Engineer: The target is the PTS IIA-like nitrogen-regulatory protein PtsN from Ruminobacter: MSHFLSELLEKDSVLSPVLCYSKKKTFEVISTAASKKVGIPTINLLKLLNDREDLGSTYIGNGFVMPHAVIPDDAKETSILLILDKPICYNVEENTFADVFLAFFLHEKTAAEHAEELELICKDLGDSIKIKQLRFIKNISTQVHVSLLRHFDSALNDEKSEKD

The starting nanobody, numbered sequentially along its chain, is: QVQLQESGGGLVQPGGSLRLSCAASGRTISDYNASWFRQAPGKEREFVAVARVLTGRRFYADSVQGRFTVSRDDAKNTVYLQMNSLKPEDTAVYYCAISDPGGFGFLRFYWGQGTQVTVSS

Co-folded model of the target and the binder:
């Protein structure tokens, strides 16, 4: 349980930094990386991400986005972290910009069982200075990977302490 | 403003049954995932059950599979947890929650106040 993110986010699934100029291209990059891990064609994963986005934006705040999709039970689950070199416009009408994307591709049961852990990741990274720290080190993807996983474990520990 | 109020907890003997209710106000639950969590003294809060709104699927923690049933009555704006074959290990405060229907159901959690269930002879 406490290692949920570390089991999903592999070292080579941290794409930092990446040069993309649009939300569409960014989702294509995420879907391509995820395709290699889950064994589902890129176009199918892209469609799943877009279908989820149509139900309501996965933009969290402070340039942070948590794109996600339910995948079939016979596919491998994965996570992709993408940090852009420069922010892109995410929604013109809301004047929102994004550069940090933590994507999840999970079975429906896994997502249901870990929904509280996903919420904690969302709230912690959406309002924390950790996103600013990740941007600062984004040129070194191995440092980004380690920093996020260490922060994630610390955030879970802090949450447990506050609830006690 | 969403308010969730659980009821139906209490003291029951091992092997007994209880039905928990969770009345919602301030929002209509028909557009949300509805779930139950529990917290025993000195333990972390843990997932018990969820009724997913978009797929209609229900999932249960392994420890309660086959004994507990989550359901909802959208007309009464109420979520239920039927608990059968209760064990001392089920002793906890039970919390109702609703969350965003999209995808994984981890956004916009709203929590109830909790109701105590005690399973003891």
């Amino acid at each position: 349980m406490s290692h949920f993110l570390s089991e999903l986010l592999e070292k080579d699934s941290v794409l930092s930094p990446v040069l993309c100029y649009s939300k569409k291209k960014t989702f294509e990059v995420i879907s391509t990386a995820a395709s290699k891990k889950v064994g589902i064609p890129t176009i199918n994963l892209l469609k799943l991400l877009n279908d989820r986005e149509d139900l309501g934006s996965t933009y969290i705040g402070n340039g942070f986005v948590m794109p996600h999709a339910v995948i079939p039970d016979d596919a491998k689950e994965t996570s992709i972290l993408l940090i852009l070199d420069k922010p892109i416009c995410y929604n013109v009408e809301e004047n929102t910009f994004a550069d940090v994307f933590l994507a999840f591709f999970l079975h429906e049961k896994t997502a249901a069982e870990h929904a509280e852990e996903l919420e904690l990741i969302c709230k912690d990274l959406g309002d924390s200075i950790k996103i600013k720290q990740l941007r600062f080190i984004k040129n070194i993807s191995t440092q980004v990977h380690v920093s996020l996983l260490r922060h994630f474990d610390s955030a879970l520990n802090d949450e447990k302490s506050e609830k006690d | 403003q969403v308010q969730l109020q659980e009821s139906g907890g209490g003291l029951v003997q091992p092997g007994g049954s209880l039905r928990l209710s969770c009345a919602a106000s301030g929002r209509t639950i028909s557009d949300y995932n509805a779930s139950w969590f529990r917290q025993a003294p000195g333990k972390e809060r843990e997932f018990v059950a969820v009724a997913r709104v978009l797929t209609g699927r229900r999932f249960y923690a392994d420890s309660v599979q086959g004994r507990f049933t989550v359901s909802r009555d959208d007309a009464k704006n109420t979520v239920y947890l039927q608990m059968n074959s209760l064990k001392p290990e089920d002793t906890a405060v039970y919390y109702c929650a609703i969350s965003d229907p999209g995808g994984f159901g981890f956004l916009r959690f709203y929590w109830g106040q909790g109701t105590q269930v005690t399973v003891s002879s």

Analyst: Every structure here, and every verdict on whether binding rises, falls or holds, is computed rather than measured.

Engineer: Hypothetically, would swapping the binder's Phe106 to Ile make binding worse or better?

Analyst: Worse, by prediction. In the parent, this CDR3 ring lies against the target's Met66, His68, Ala115, Leu118, Glu119 and Cys122. The mutant cannot be placed reliably, so its contacts are unknown, but a short, branched side chain may be unable to span that patch.

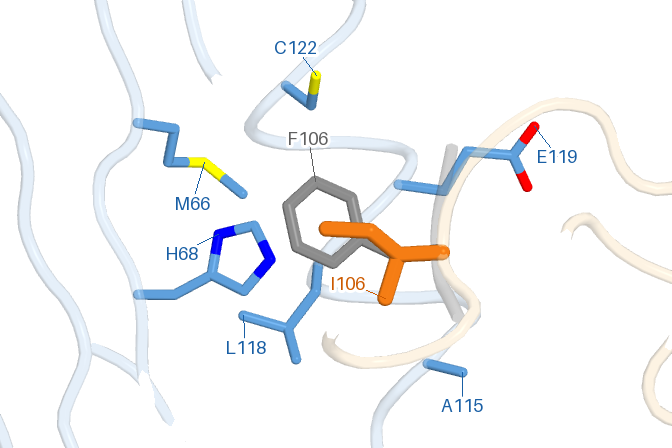
Phe106 to Ile near the target's Met66, His68 and Leu118, with the old side chain gray, the new one orange and target residues blue. These views use one predicted model apiece and draw its polar contacts as dashes; only those that persist from model to model count as bonds in the text.

Engineer: Before I order a binder with Thr55 to Phe, Arg57 to Lys and Gly102 to Leu, does that set hurt binding?

Analyst: Yes, predicted binding suffers badly. In the parent's CDR2, Thr55 hydrogen-bonds to the target's Glu108 and Arg57 forms a salt bridge with it, while Gly102 in CDR3 only grazes the target. Phe cannot supply that hydrogen bond, but with simultaneous swaps and no trustworthy structure, I can't assign blame.

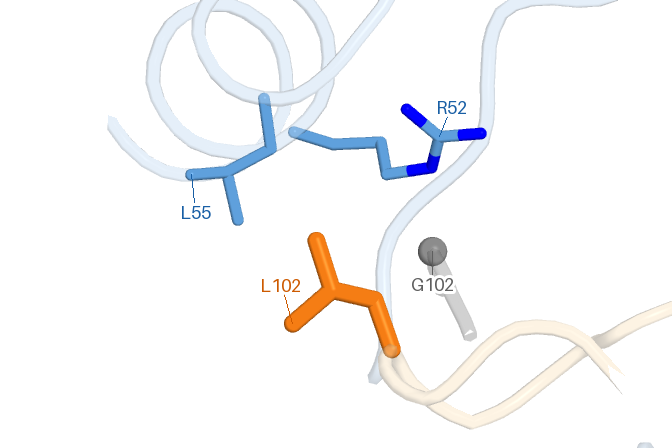
Gly102 to Leu beside the target's Arg52 and Leu55.

Engineer: Is the mutant with the binder's Phe104 to Met a weaker binder than the parent?

Analyst: Yes, far weaker in the prediction. This CDR3 ring nestles among the target's His68, Ala69, Val70, Phe104, Leu106, Ala111 and Leu118. The mutant's position on the target is uncertain. Met is also hydrophobic, so I infer that this largely nonpolar pocket needs the ring's shape as well.

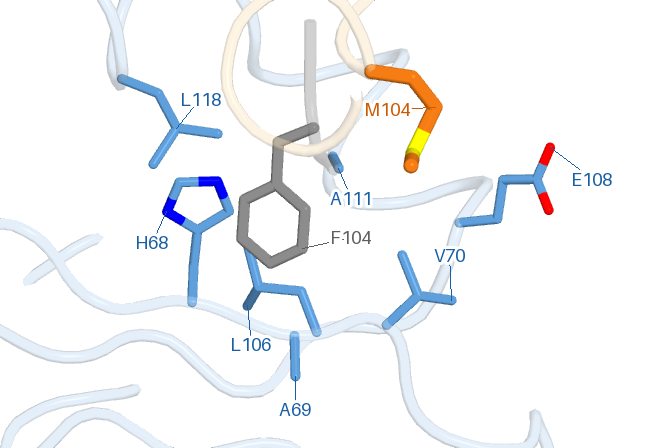
Phe104 to Met among the target's His68, Val70, Leu106 and Leu118.

Engineer: Does Arg57 to Pro reduce the binder's affinity?

Analyst: Yes, it is expected to. Pro has no charge to replace the salt bridge to the target's Glu108, and it constrains the backbone. Either could matter, though no dependable arrangement emerges to show which.

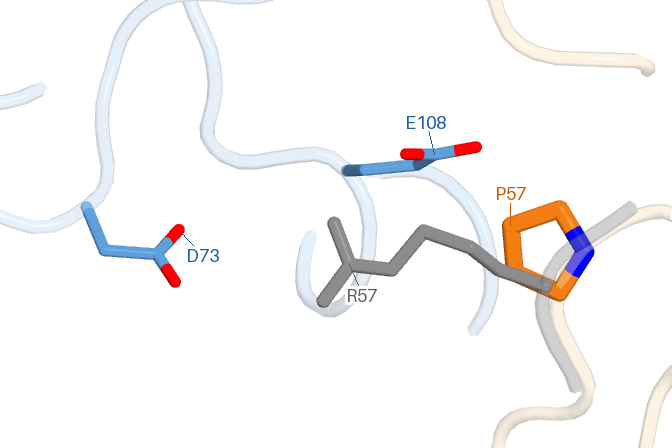
Arg57 to Pro near the target's Asp73 and Glu108.

Engineer: Would the binder's Gly102 to Tyr make things worse or better?

Analyst: Better, the prediction says. Gly only brushes the target's Arg52, Leu55 and His68, whereas Tyr rests against Arg52 and Leu55. The ring probably covers surface that a residue without a side chain leaves unused. This mutant becomes the parent.

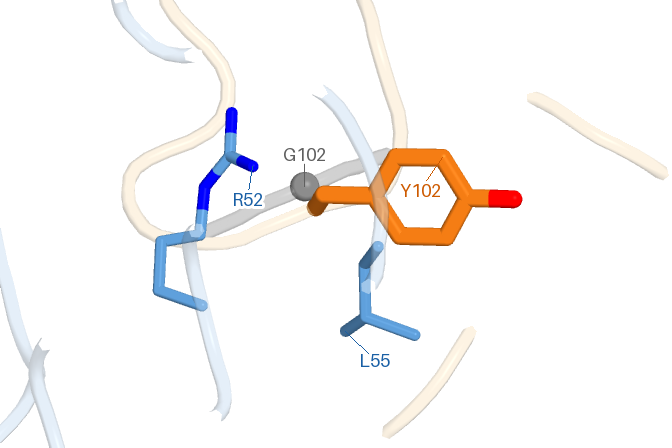
Gly102 to Tyr beside the target's Arg52 and Leu55.

Engineer: Before I order Arg57 to Lys, Phe104 to Leu and Phe106 to Leu in one binder, do they hurt?

Analyst: Yes, computed binding suffers. Lys57 keeps the salt bridge to the target's Glu108, although the binder's Thr55 loses its hold on that residue. The new Leu104 no longer reaches the target's Phe104 or Leu118, and the binder's Leu106 gives up the target's Met66, Ala115 and Cys122. Thinner packing is a plausible cause, but the swaps aren't separated.

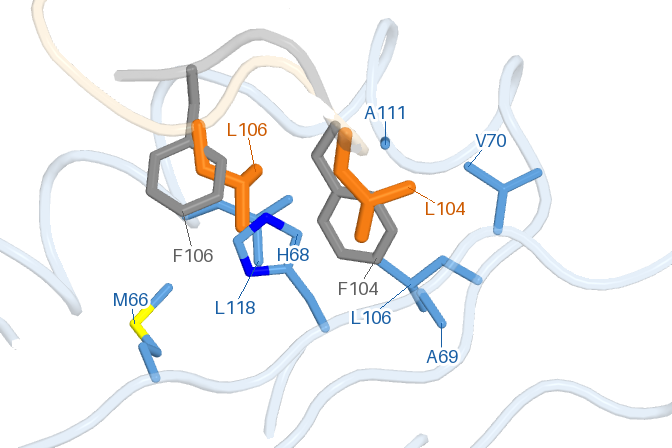
Phe104 to Leu and Phe106 to Leu, with the target's Met66, His68, Val70 and Leu118.

Engineer: Is the binder with Arg108 to His worse than the parent?

Analyst: No, it's predicted to be better. Neither side chain at this CDR3 position makes a lasting contact with the target, so contacts don't explain the gain. His108 is carried forward alongside Tyr102.

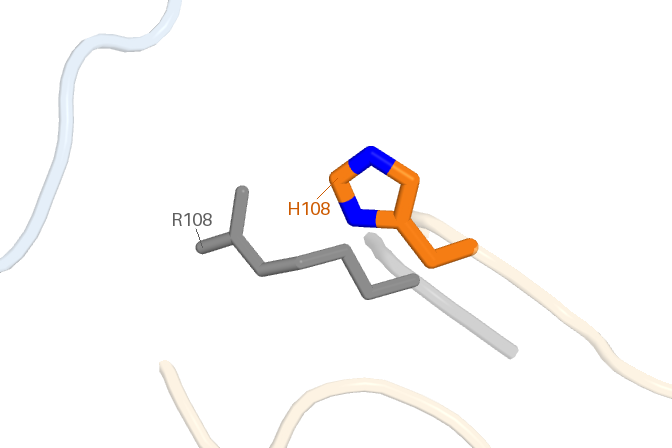
Arg108 to His, with no target residue close enough to be drawn.

Engineer: Does the binder's Phe104 to Asp lower affinity?

Analyst: Yes, modelled affinity drops sharply. Asp forms a salt bridge with the target's Arg52 and still touches His68, but the rest of the ring's pocket contacts vanish. The binder's framework Phe37 also leaves the target's Glu116. A small charged group suits a nonpolar pocket poorly, and the new bridge apparently cannot compensate.

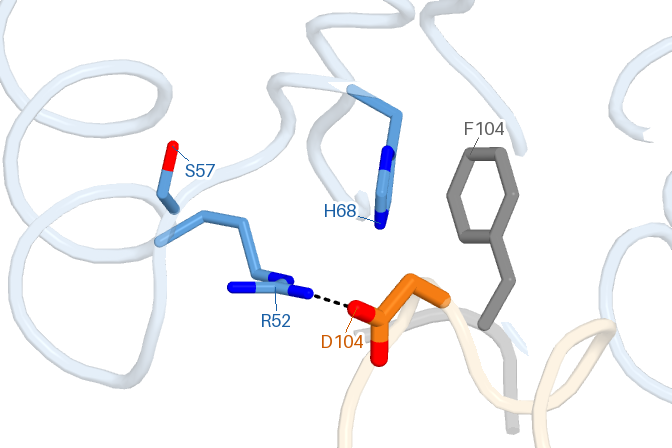
Phe104 to Asp, with the old binder laid onto the new pose, near the target's Arg52, Ser57 and His68.

Engineer: Suppose the binder has Phe109 to Trp. Worse or better?

Analyst: Worse, as computed. Both rings at this CDR3 position lean on Ala115 and Glu119 in a target helix. Trp finds no new partner, and its bulk may be awkward there, though the contacts themselves reveal no cause.

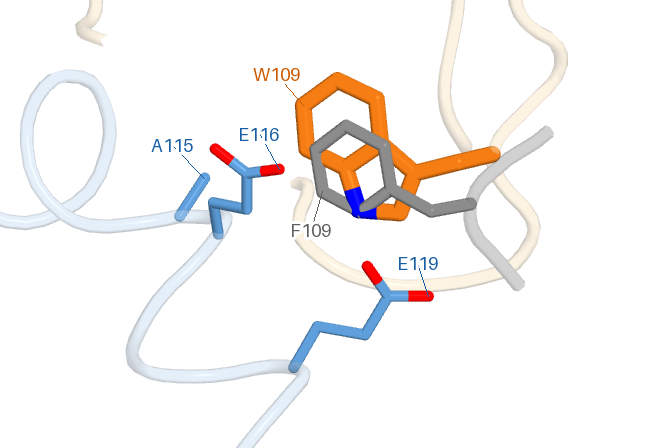
Phe109 to Trp by the target's Ala115, Glu116 and Glu119.

Engineer: If I order the binder's Arg52 to Ile, will binding suffer?

Analyst: No, the prediction is essentially neutral. This CDR2 residue trades its salt bridge with the target's Glu108 for packing against the same residue. The binder's Val50 gains the target's Ala112, while its Phe37 and Phe106 lose Glu116 and Ala115 respectively. The charge seems dispensable, perhaps because the binder's Arg57 also pairs with Glu108. The parent keeps Arg52.

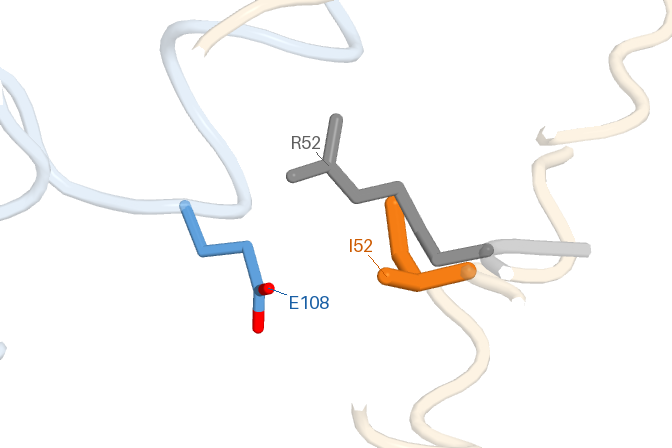
Arg52 to Ile beside the target's Glu108.

Engineer: Does the binder with Phe106 to Trp fall short of the parent?

Analyst: Yes, its predicted binding is worse. Trp touches the same target residues as Phe, including Met66, His68, Leu118 and Cys122, so no lost contact accounts for it. Taken with the Ile mutant, this suggests that the site selects for a particular size and shape.

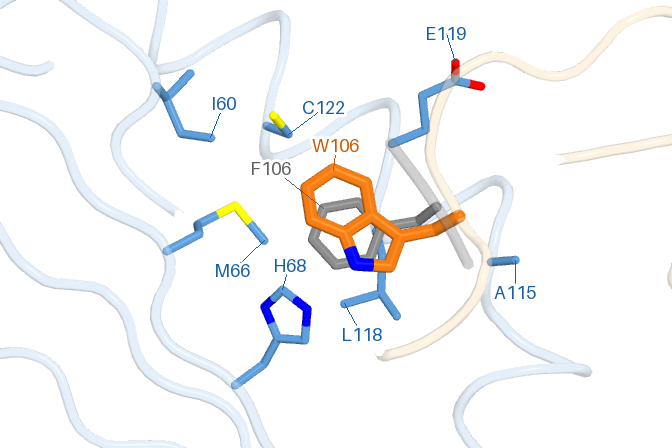
Phe106 to Trp among the target's Ile60, Met66, His68, Leu118 and Cys122.

Engineer: Does the binder's Phe106 to Met reduce affinity?

Analyst: Yes, it's computed to. Met keeps the target's Met66, His68, Ala115 and Leu118 but lets go of Glu119 and Cys122. A flexible chain probably covers this patch less well than the flat Phe ring.

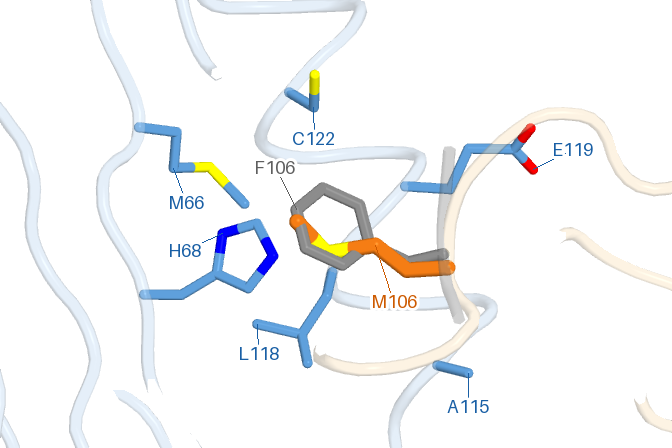
Phe106 to Met near the target's Met66, Leu118, Glu119 and Cys122.

Engineer: Hypothetically, would a binder combining Thr55 to Ser, Tyr102 to Gly and Leu107 to Gly be worse or better?

Analyst: Much worse, by prediction. Ser55 keeps the hydrogen bond to the target's Glu108 without Thr's packing. Gly102 gives up the ring's contact with the target's Arg52 and Leu55, and position 107 only skims the target either way. The binder's Val50 gains the target's Ala112, its Phe106 trades Ala115 for Ile60, and its Phe109 loses Glu119. The added glycines might loosen CDR3, but no swap is isolated.

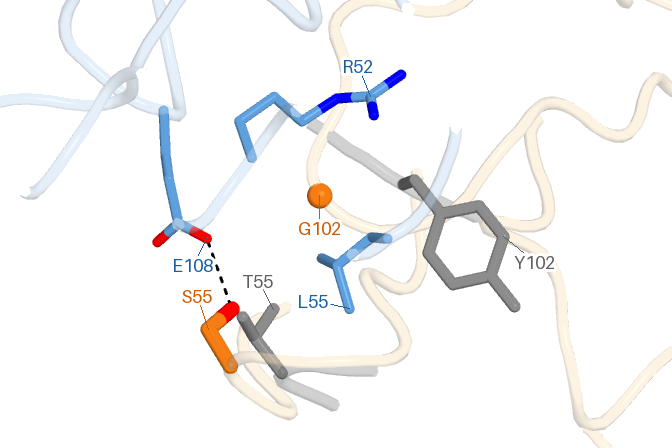
Tyr102 to Gly and Thr55 to Ser, with the target's Arg52, Leu55 and Glu108.

Engineer: Before I order the binder's Tyr102 to Gly on its own, does it hurt?

Analyst: Yes, binding is expected to suffer. Packing against the target's Arg52 and Leu55 dwindles to a glancing touch, which supports the ring's value. The drop is smaller than in the previous mutant, so the other swaps probably added to the loss in that setting.

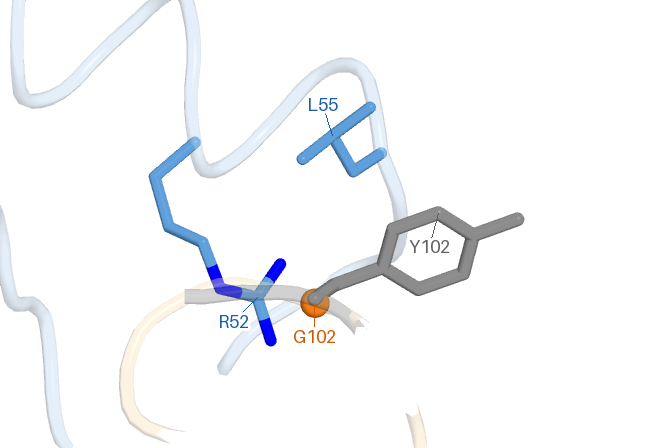
Tyr102 to Gly beside the target's Arg52 and Leu55.

Engineer: Is the mutant with the binder's Arg52 to Tyr worse than the parent?

Analyst: Yes, worse in the prediction. Tyr replaces the salt bridge with a hydrogen bond to the backbone of the target's Glu108, and lies against Glu108 and Ala112. However, the binder's Thr55 loses both its hydrogen bond and its packing with Glu108, and its Phe37 loses Glu116. Since uncharged Ile is tolerated, I suspect the ring's disturbance of its neighbors more than the missing charge.

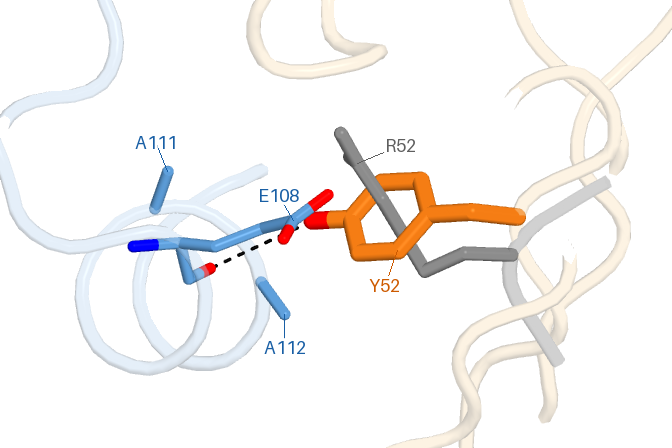
Arg52 to Tyr by the target's Glu108, Ala111 and Ala112.

Engineer: Do Arg52 to Ile, Thr55 to Ser and Phe109 to Leu together reduce the binder's affinity?

Analyst: No, they raise predicted affinity. Ile52 sits against the target's Glu108, Ser55 keeps the hydrogen bond to it, and Leu109 retains the target's Ala115 and Glu119. The binder's Val50 gains Ala112 and its Tyr60 gains a backbone hydrogen bond to the target's Lys109, while its Phe37 and Phe106 lose Glu116 and Ala115. Smaller side chains may let the binder settle more comfortably, but Ile52 alone is neutral, and the credit belongs to the set. This is the new parent.

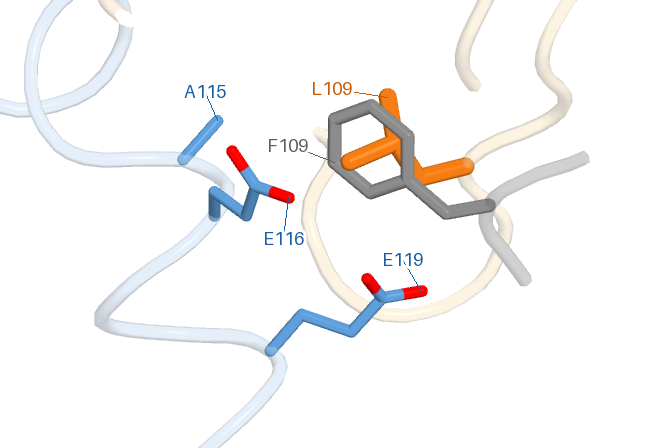
Phe109 to Leu by the target's Ala115, Glu116 and Glu119.

Engineer: Would the binder be worse or better with Ser55 to Thr, Tyr102 to Gly and Leu109 to Phe?

Analyst: Far worse, as modelled. Thr55 keeps the hydrogen bond to the target's Glu108 and adds packing, and Phe109 has the same partners as Leu. But Gly102 only brushes the target's Leu55, and the binder's Tyr60 loses its bond to the target's Lys109. Removing Tyr102 is costly by itself, so it likely contributes, though its share here is unknown.

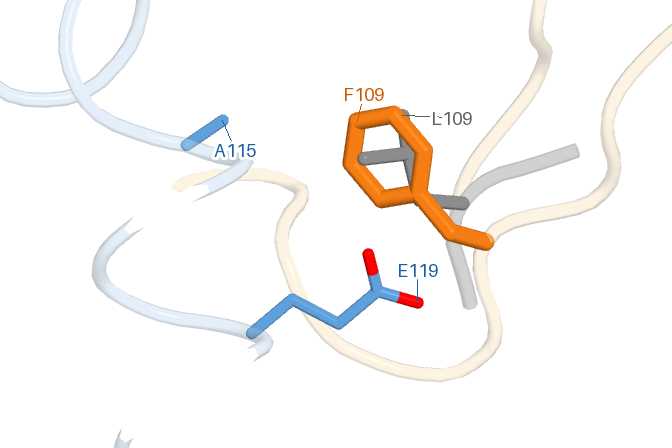
Leu109 to Phe by the target's Ala115 and Glu119.

Engineer: Before the binder's Leu109 to Trp goes on the order sheet, does it hurt?

Analyst: Yes, predicted binding suffers greatly. Trp still meets the target's Ala115 and Glu119, and the binder's Arg45 gains packing against Glu116, but its Tyr60 loses the backbone hydrogen bond to the target's Lys109. Trp trails both Phe and Leu here, so its bulk may keep the binder from seating well.

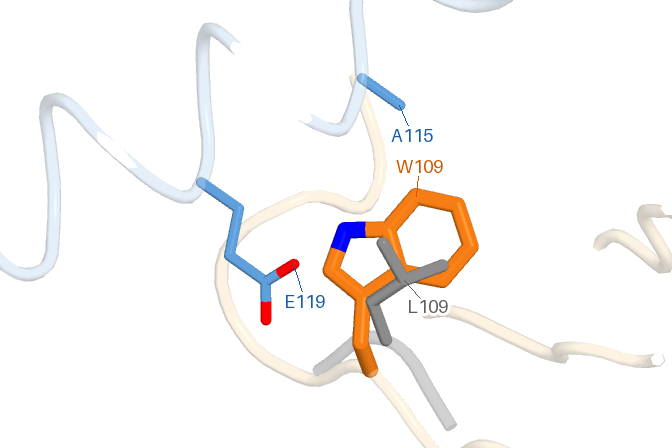
Leu109 to Trp by the target's Ala115 and Glu119.

Engineer: Which design comes out best overall?

Analyst: The current parent, carrying Arg52 to Ile, Thr55 to Ser, Gly102 to Tyr, Arg108 to His and Phe109 to Leu. It is predicted to bind far better than the start, with a confidently modelled interface. Its sequence is: QVQLQESGGGLVQPGGSLRLSCAASGRTISDYNASWFRQAPGKEREFVAVAIVLSGRRFYADSVQGRFTVSRDDAKNTVYLQMNSLKPEDTAVYYCAISDPYGFGFLHLYWGQGTQVTVSS

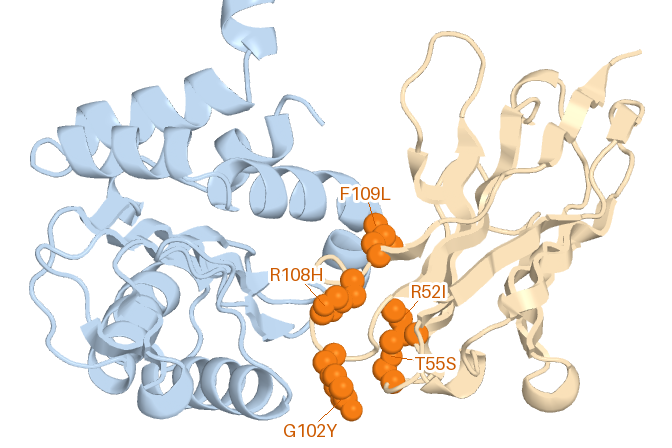
The whole final complex, with the target pale blue, the binder pale orange and side chains that differ from the start as orange spheres.

Engineer: What does this target want from a binder?

Analyst: The predictions favor a hydrophobic CDR3 built around Phe104 and Phe106. The first fills the pocket around the target's Val70 and Leu106, and the second covers the patch around its Met66 and Cys122. They also favor Tyr102 against the target's Leu55, a modest side chain such as Leu109 against its Ala115 and Glu119, and His at binder position 108, for reasons unclear.

In CDR2, they favor surrounding the target's Glu108 with a small hydroxyl at 55, a compact Ile at 52, where Arg also serves, and Arg57, which additionally pairs with the target's Asp73. In the framework, the best design has Arg45 and Trp111 at the target's Glu116, Phe47 at its Ala112 and Glu113, and Tyr60 and Asp62 at its Lys109, though none of these is varied.

The predictions disfavor replacing the binder's Phe104 or Phe106, even with other hydrophobic residues, and especially putting Asp at 104. They also argue against Gly at 102, Pro at 57, Tyr at 52 and Trp at 109.